Client: A leucine lies in the middle of this site, on a nonpolar helical patch bordered by charged side chains. The target is a winged helix-turn-helix domain-containing protein from Klebsiella aerogenes, and its partner is a 64-residue minibinder with two helices.

Target sequence: MEGGRKAAITMTLSVKEKIANYIHYYPGARVSEIAENVGLNDRSCYDFLKKLVETGVAVMTKDGRTGVYSAAPDYVPAFSKPAPPSRFSLCEIQQCEQTIQKLKERGLHRRALTELRRLSSMQETARGVEAVSRQSARLS

Starting binder: MDRSFRRFIERERDRSQRALAAVERAAREGPGSSAASQARYAQRMRSFRFIISLLESFIREDDQ

In silico complex, binder last:
């Protein structure tokens, strides 16, 4: 047995722990990005972030007029790295997929390919798929 | 379709297949976290599979 914390290891993360874990791995995140990852609306996520900053777990800085959040330097993540951030909503992705289907059904294949490339770019992130794709291309 | 456009489609199919494999590997080996993160991996895999299927259909139509 790995010590007396085994019950804590098997439990789901609290909302505060999910937020802190996310901004540890993806520093400089905006409220809307964090909220989407942890399944909250922006208002609720902001309320949690405010408390995390007040307790010293998170640090807020400004990027222009917008607050961005990172974990405190002494934060120790107990949890795994979350999925890479998305630049696009599920709705935007689904609309792009629907557009491609319509263009293909109308026989407008070049335009369907243009939208297909847009859909492909929507899946890429600086920290995820793009880095792995670049590494695989070097091995080819 | 002309040869240069056909070659472009084949390159996009191959690139998309590599991207799908990368996402699948990340989903298996990356530690799971939230339901939102798991759903995002699933959505990315679904989109790349859709892209690959479409590109393969273009190739099949051109072969006919």
């Amino acid at each position: 047995m790995e010590g007396g914390r085994k019950a804590a290891i098997t439990m789901t993360l609290s909302v505060k722990e999910k937020i802190a874990n996310y901004i540890h791995y993806y520093p400089g995140a905006r409220v809307s990005e964090i909220a989407e990852n942890v399944g909250l609306n922006d208002r609720s996520c902001y309320d949690f972030l405010k408390k995390l900053v007040e307790t010293g777990v998170a640090v807020m800085t400004k990027d222009g007029r917008t607050g961005v959040y990172s974990a405190a330097p002494d934060y120790v993540p107990a949890f795994s790295k979350p999925a890479p951030p998305s630049r696009f909503s599920l709705c935007e992705i689904q609309q792009c997929e629907q557009t491609i289907q319509k263009l293909k059904e109308r026989g407008l294949h070049r335009r369907a390919l243009t939208e297909l490339r847009r859909l492909s770019s929507m899946q890429e992130t600086a920290r995820g798929v793009e880095a792995v794709s670049r590494q695989s291309a070097r091995l080819s | 379709m002309d040869r240069s456009f056909r070659r472009f489609i084949e390159r996009e199919r191959d690139r998309s297949q590599r991207a799908l494999a990368a996402v699948e590997r990340a989903a298996r080996e990356g530690p799971g976290s939230s339901a939102a993160s798991q759903a995002r991996y699933a959505q990315r895999m679904r989109s790349f599979r859709f892209i690959i299927s479409l590109l393969e259909s273009f190739i099949r139509e051109d072969d006919q």

Consultant: That is target Leu116, which faces the binder's second helix. Every structure and outcome here reflects a computed picture of the interface, with no laboratory measurement behind it. Each binder mutant is compared with the parent sequence, the best design up to that point.

Client: Could p.Ile51Phe give the binder a tighter hold?

Consultant: No, the predicted hold is far looser. Binder Ile51, in the second helix, rests against target Leu116, Leu119 and Ser120. With phenylalanine, the binder has no reliable placement. The ring is probably too bulky for this spot, even though it is nonpolar.

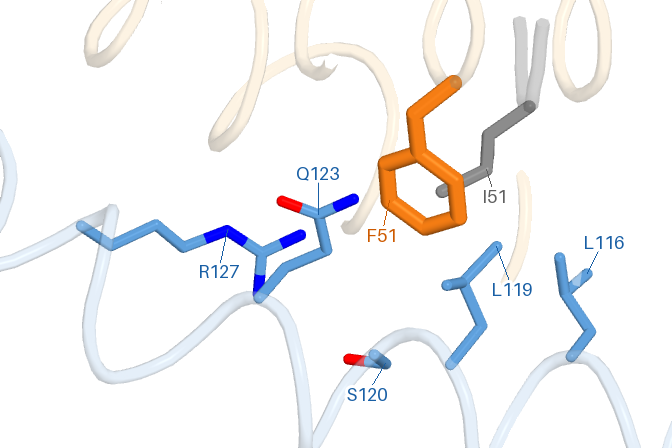
The p.Ile51Phe change near target Leu116, Leu119 and Ser120, with the old side chain gray, the new one orange and target residues blue. Dashes in these pictures mark polar contacts in a single prediction; only those that persist from model to model count as bonds in the text.

Client: Does p.Ser37Leu with p.Gln43Asn give better affinity than the parent sequence has?

Consultant: No, predicted affinity is poorer. In the second helix, Leu37 still touches target Ala83 but lacks serine's hydrogen bond to target Asn37. The shorter Asn43 keeps target Leu90 while losing Ile93 and the hydrogen bond to Gln123. These losses may outweigh gains elsewhere, though neither change is isolated.

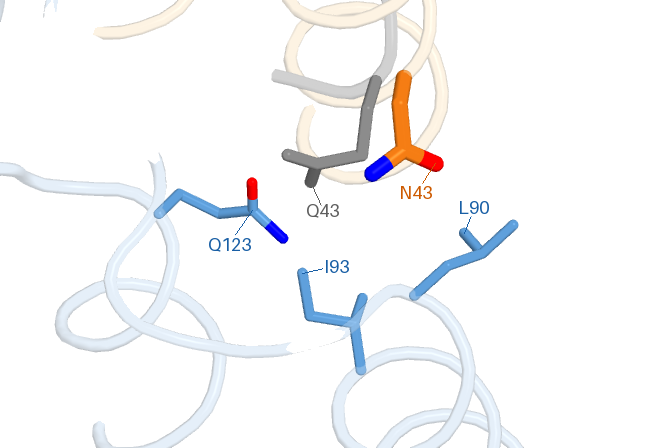
The p.Gln43Asn change with target Leu90, Ile93 and Gln123.

Client: Is the mutant with p.Gln43Tyr and p.Arg44Asn better, worse or the same for binding?

Consultant: Worse, by prediction. In the parent sequence, Gln43 hydrogen-bonds to target Gln123, and Arg44 to the backbone of target Pro84. A rigid ring and a short amide may not reproduce those bonds, but the mutant's position is too uncertain to tell.

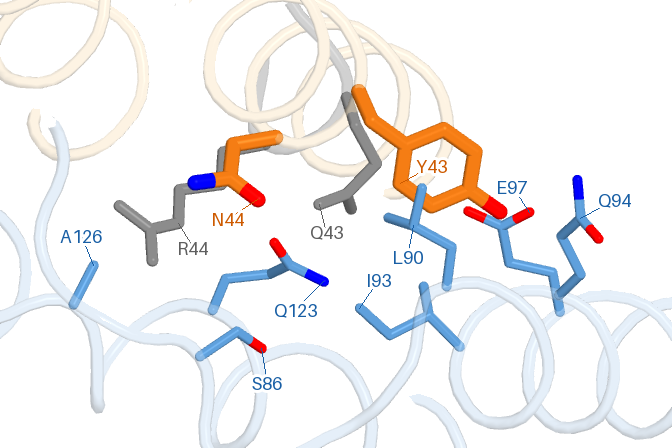
The p.Gln43Tyr and p.Arg44Asn changes near target Leu90, Ile93 and Gln123.

Client: Which direction does binding move with p.Gly30Asn?

Consultant: Upward, in the prediction. Gly30, at the end of the binder's first helix, has no lasting contact. Asparagine lies against target Lys81 and hydrogen-bonds to its backbone, while binder Ser33 and Ser37 gain hydrogen bonds to target Ser80 and Ala83. The amide seems to help secure this target loop, and Asn30 joins the parent sequence.

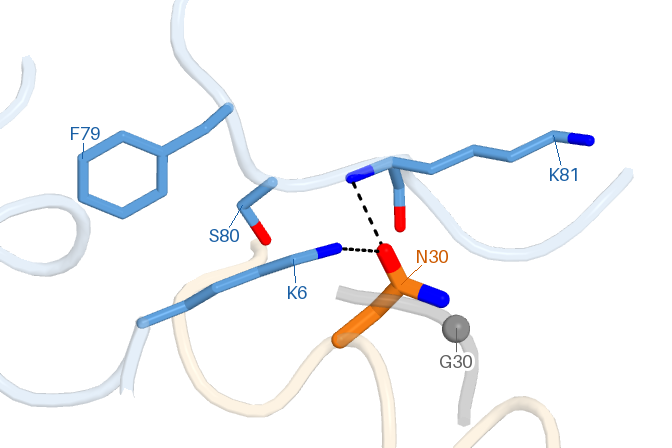
The p.Gly30Asn change beside target Phe79, Ser80 and Lys81.

Client: What do p.Phe5Trp and p.Asn30Ser do to affinity?

Consultant: Nothing meaningful; predicted affinity holds steady. In the first helix, Trp5 meets target Arg110 and Leu113 as phenylalanine does, and binder Ser30 preserves the hydrogen bond to the target's Lys81 backbone. Each appears to fill the old role, and neither is kept.

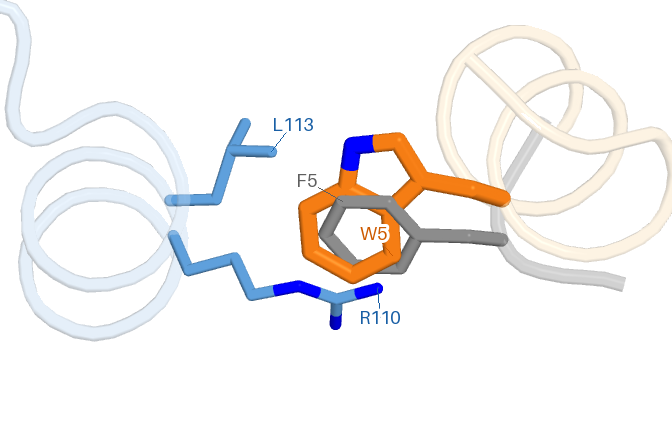
The p.Phe5Trp change with target Arg110 and Leu113.

Client: Would p.Tyr41Gln with p.Leu54Arg hurt the binder's grip?

Consultant: Yes, binding is expected to weaken sharply, and no dependable pose emerges. Binder Tyr41 normally hydrogen-bonds to the backbone of target Lys81 and Pro82, while binder Leu54 touches target Lys104 and Leu116. Arginine would bring positive charge beside a lysine and a nonpolar surface, but losing the tyrosine could matter as much.

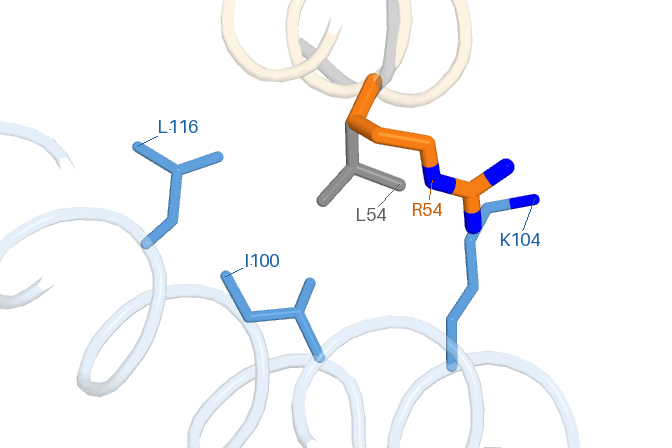
The p.Leu54Arg change, overlaid on the earlier design's pose, with target Ile100, Lys104 and Leu116.

Client: Could p.Gly32His with p.Tyr41Leu tighten the hold?

Consultant: No, the modelled hold is much looser. His32, in the binder's loop, reaches target Met11, whereas glycine only grazes target Ser80. Binder Leu41 still meets target Ala83 but has no hydroxyl for the backbone bonds to Lys81 and Pro82. Neighboring bonds to that loop also vanish, a plausible cause, though either change could contribute.

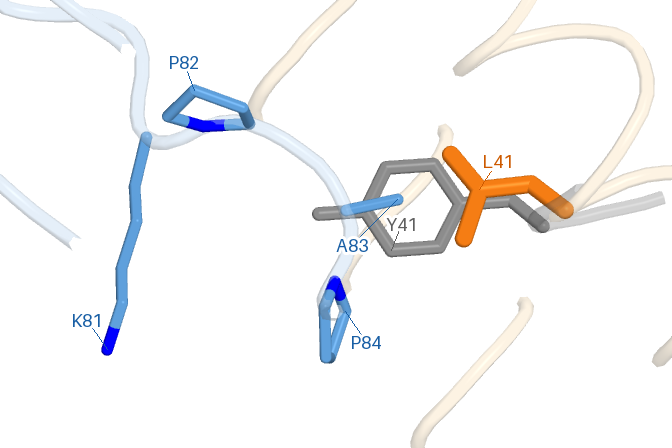
The p.Tyr41Leu change alongside target Lys81, Pro82, Ala83 and Pro84.

Client: Does p.Ile51Ser improve on the parent sequence's affinity?

Consultant: No, computed affinity is far poorer. Serine retains contact with target Leu116 but loses Leu119 and Ser120, and the binder shifts. A likely difficulty is placing a hydroxyl among leucines, whose side chains offer it no hydrogen bond.

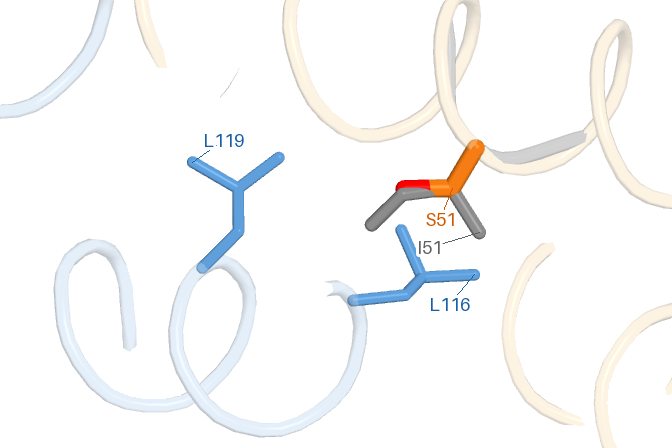
The p.Ile51Ser change near target Leu116 and Leu119, with the old binder overlaid on the new pose.

Client: Is binding better, worse or the same with p.Phe5Gly and p.Ser57Asp?

Consultant: About the same, as predicted. Glycine gives up the ring's contacts with target Arg110 and Leu113, while binder Asp57 leans on target Lys104, which serine only brushes. Either the ring is dispensable or the aspartate compensates. The parent sequence stays.

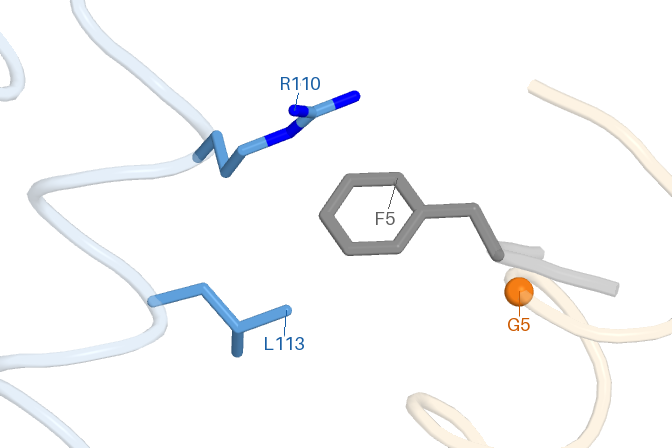
The p.Phe5Gly change with target Arg110 and Leu113.

Client: Which way does binding move with p.Pro31Tyr and p.Leu55Tyr?

Consultant: Predicted binding stays essentially flat. Unlike proline, Tyr31 in the binder's loop hydrogen-bonds through its backbone to target Ser80. Binder Tyr55 keeps leucine's contact with target Leu116 and adds Leu113. The extra contacts bring no evident benefit, and neither change is retained.

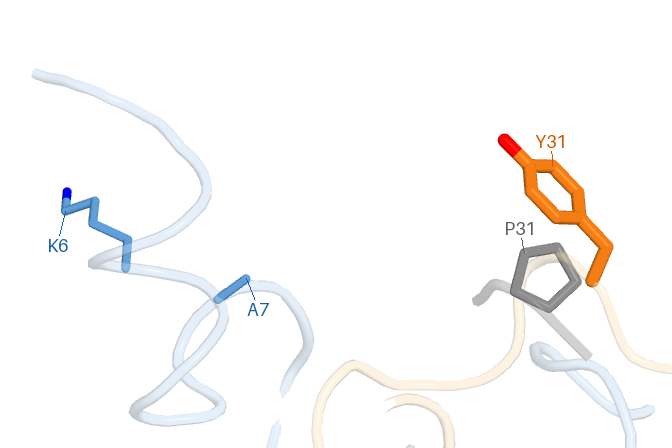
The p.Pro31Tyr change with target Lys6 and Ala7.

Client: What does p.Phe50Gln do to affinity?

Consultant: It lowers predicted affinity greatly. Phe50, in the second helix, lies across target Glu97, Ile100, Gln101 and Leu119, and the mutant cannot be placed with confidence. The ring presumably covers nonpolar surface, including the carbon stems of polar residues, that an amide suits poorly.

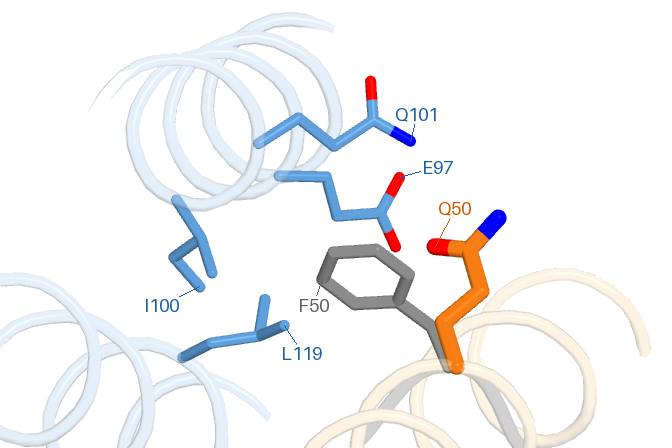
The p.Phe50Gln change, overlaid on the earlier design's pose, with target Glu97, Ile100, Gln101 and Leu119.

Client: Would p.Phe5Leu with p.Leu54Ile hurt the grip?

Consultant: No, it is predicted to improve. Binder Leu5 keeps target Arg110 but lets go of Leu113. Binder Ile54 adds target Ile100 to Lys104 and Leu116, and binder Asp2 gains a salt bridge with target Arg110. Isoleucine's branching may fit better, though the credit cannot be divided. Both changes enter the parent sequence.

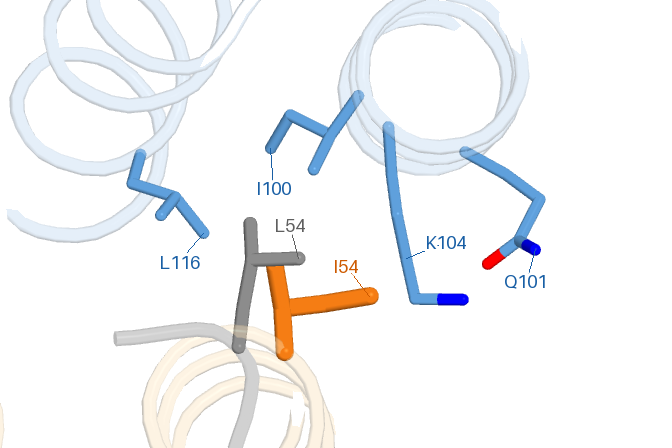
The p.Leu54Ile change among target Ile100, Lys104 and Leu116.

Client: Could p.Gln17Arg give a tighter hold?

Consultant: No, the expected hold stays similar. Neither side chain at this first-helix position makes steady contact with the target, so the added charge apparently has no partner there. The binder keeps Gln17.

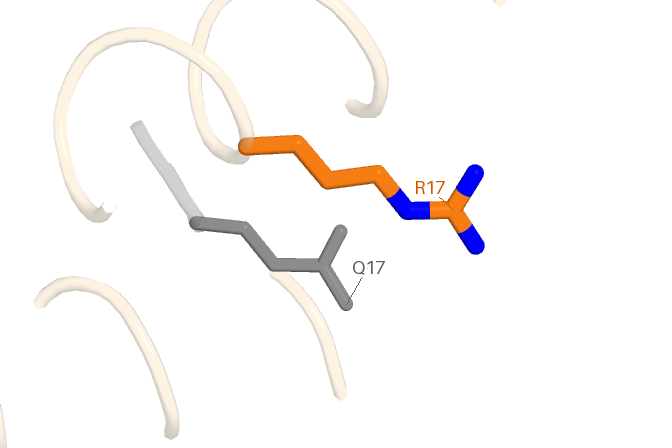
The p.Gln17Arg change, with no target residue near enough to draw.

Client: Does p.Leu5Gln with p.Phe50Lys give better affinity?

Consultant: No, predicted affinity is much poorer, with no trustworthy pose. In the parent sequence, Leu5 touches target Arg110, and Phe50 covers target Glu97, Ile100 and Leu119. Lysine might pair with the glutamate, but it lacks a broad nonpolar face. The earlier glutamine mutant points to position 50, without excluding position 5.

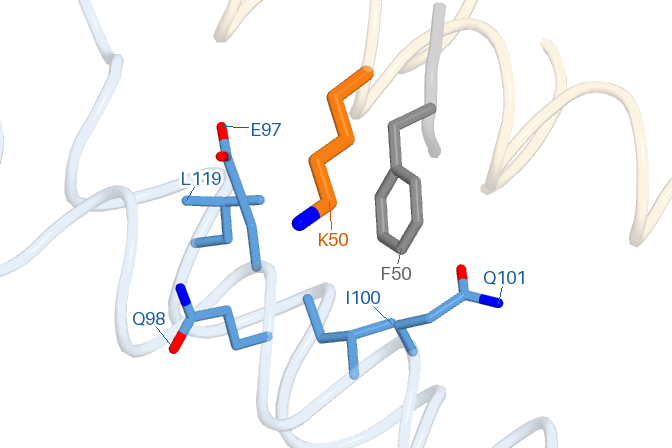
The p.Phe50Lys change near target Glu97, Ile100 and Leu119.

Client: Is the mutant with p.Phe8Ala and p.Pro31Ala better, worse or the same?

Consultant: Better in predicted binding, so it becomes the parent sequence. In the first helix, Ala8 only skims target Leu113 and Arg117, where phenylalanine rests against both. Binder Ala31 loses proline's faint touch on target Phe79. Binder Glu12 now reaches target Leu113, but the contacts do not readily explain the gain.

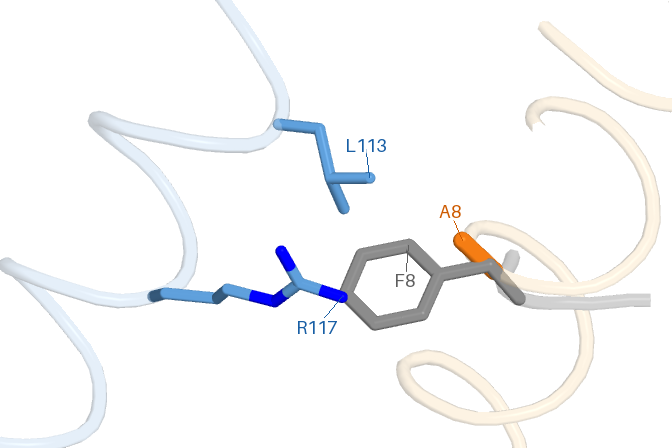
The p.Phe8Ala change with target Leu113 and Arg117.

Client: Where does binding go with p.Phe48Leu and p.Ile54Phe?

Consultant: Steeply downward, as modelled. Binder Leu48 loses the ring's contacts with target Ser120 and Gln123. Binder Phe54 keeps isoleucine's partners and adds target Gln101, while binder Glu61 trades its hydrogen bond to target His109 for a salt bridge with Lys104. Lost packing at 48 or crowding at 54 could be responsible.

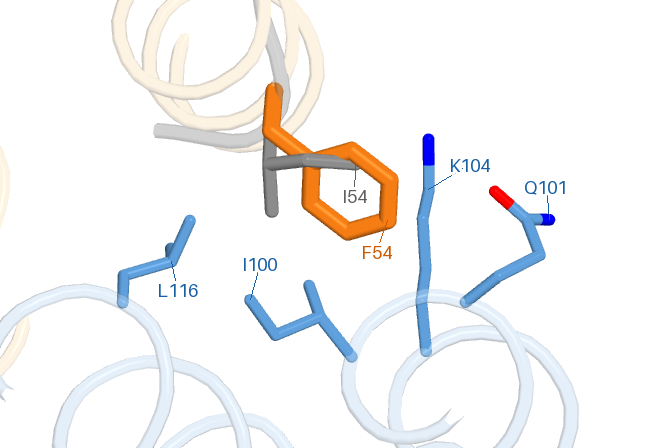
The p.Ile54Phe change among target Ile100, Gln101, Lys104 and Leu116.

Client: What do p.Ser37Ala and p.Ile51Ala do to affinity?

Consultant: Little; computed affinity holds steady, and the parent sequence stands. Binder Ala37 touches target Ala83 without serine's hydrogen bond. Binder Ala51 loses target Leu119 and Ser120 and scarcely reaches Leu116. Position 51 may therefore tolerate a small nonpolar residue better than a polar or bulky one, although the accompanying change and newer parent sequence cloud the comparison.

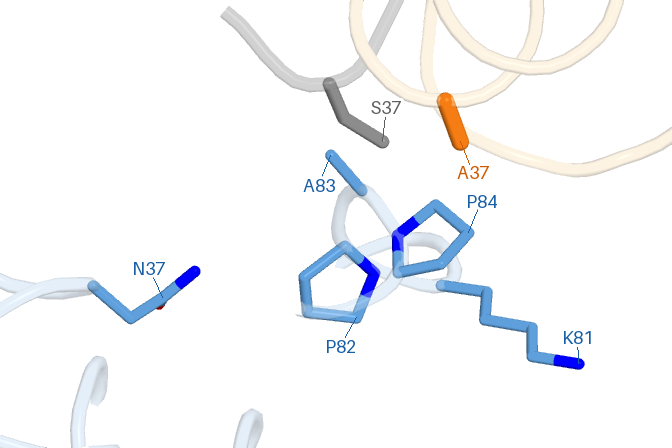
The p.Ser37Ala change near target Asn37, Pro82 and Ala83.

Client: Would p.Ala8Lys hurt the grip?

Consultant: No, binding is expected to stay level. Lysine settles against target Leu113, which alanine hardly reaches, but puts its positive charge near target Arg110. Binder Asn30 also loses its hydrogen bond to target Lys81. Gains and costs may cancel, and the binder keeps Ala8.

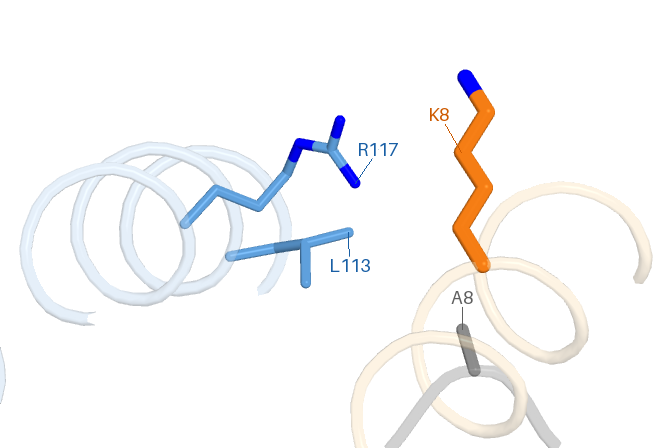
The p.Ala8Lys change with target Leu113 and Arg117.

Client: Which design comes out best overall?

Consultant: The one carrying p.Phe5Leu, p.Phe8Ala, p.Gly30Asn, p.Pro31Ala and p.Leu54Ile. It is predicted to bind far better than the start, with a confidently modelled interface.

Its sequence is: MDRSLRRAIERERDRSQRALAAVERAARENAGSSAASQARYAQRMRSFRFIISILESFIREDDQ

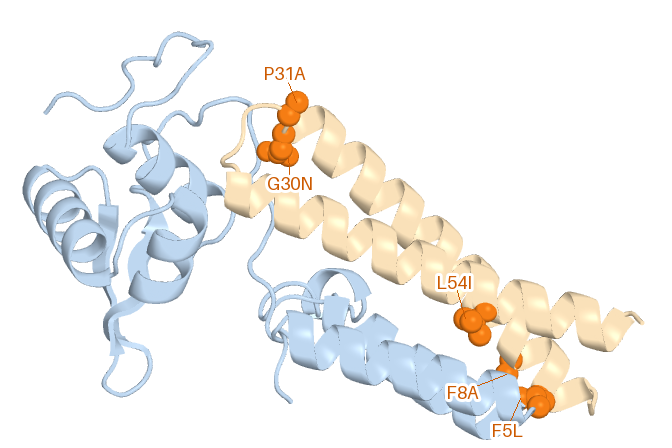
The whole final complex, with the target pale blue, the binder pale orange and side chains that differ from the start as orange spheres.

Client: What does this target want from a binder?

Consultant: The predictions favor a nonpolar helix face against target Ile100, Leu116 and Leu119. On the binder, that means phenylalanine at 50, a compact nonpolar residue such as isoleucine at 51, and, judging from paired changes, isoleucine at 54 and phenylalanine at 48.

They also favor hydrogen bonds to the target's backbone from Lys81 to Ala83, supplied by a small polar residue at binder position 30 and probably tyrosine at 41. Binder Gln43 appears worth keeping for its reach to target Gln123, whereas binder positions 5 and 8 need no aromatic ring.

The clearest things to avoid are a polar replacement at 50 and a ring or hydroxyl at 51. Arginine or phenylalanine at 54 and removal of binder Tyr41 also look unfavorable, though each appears only alongside another change.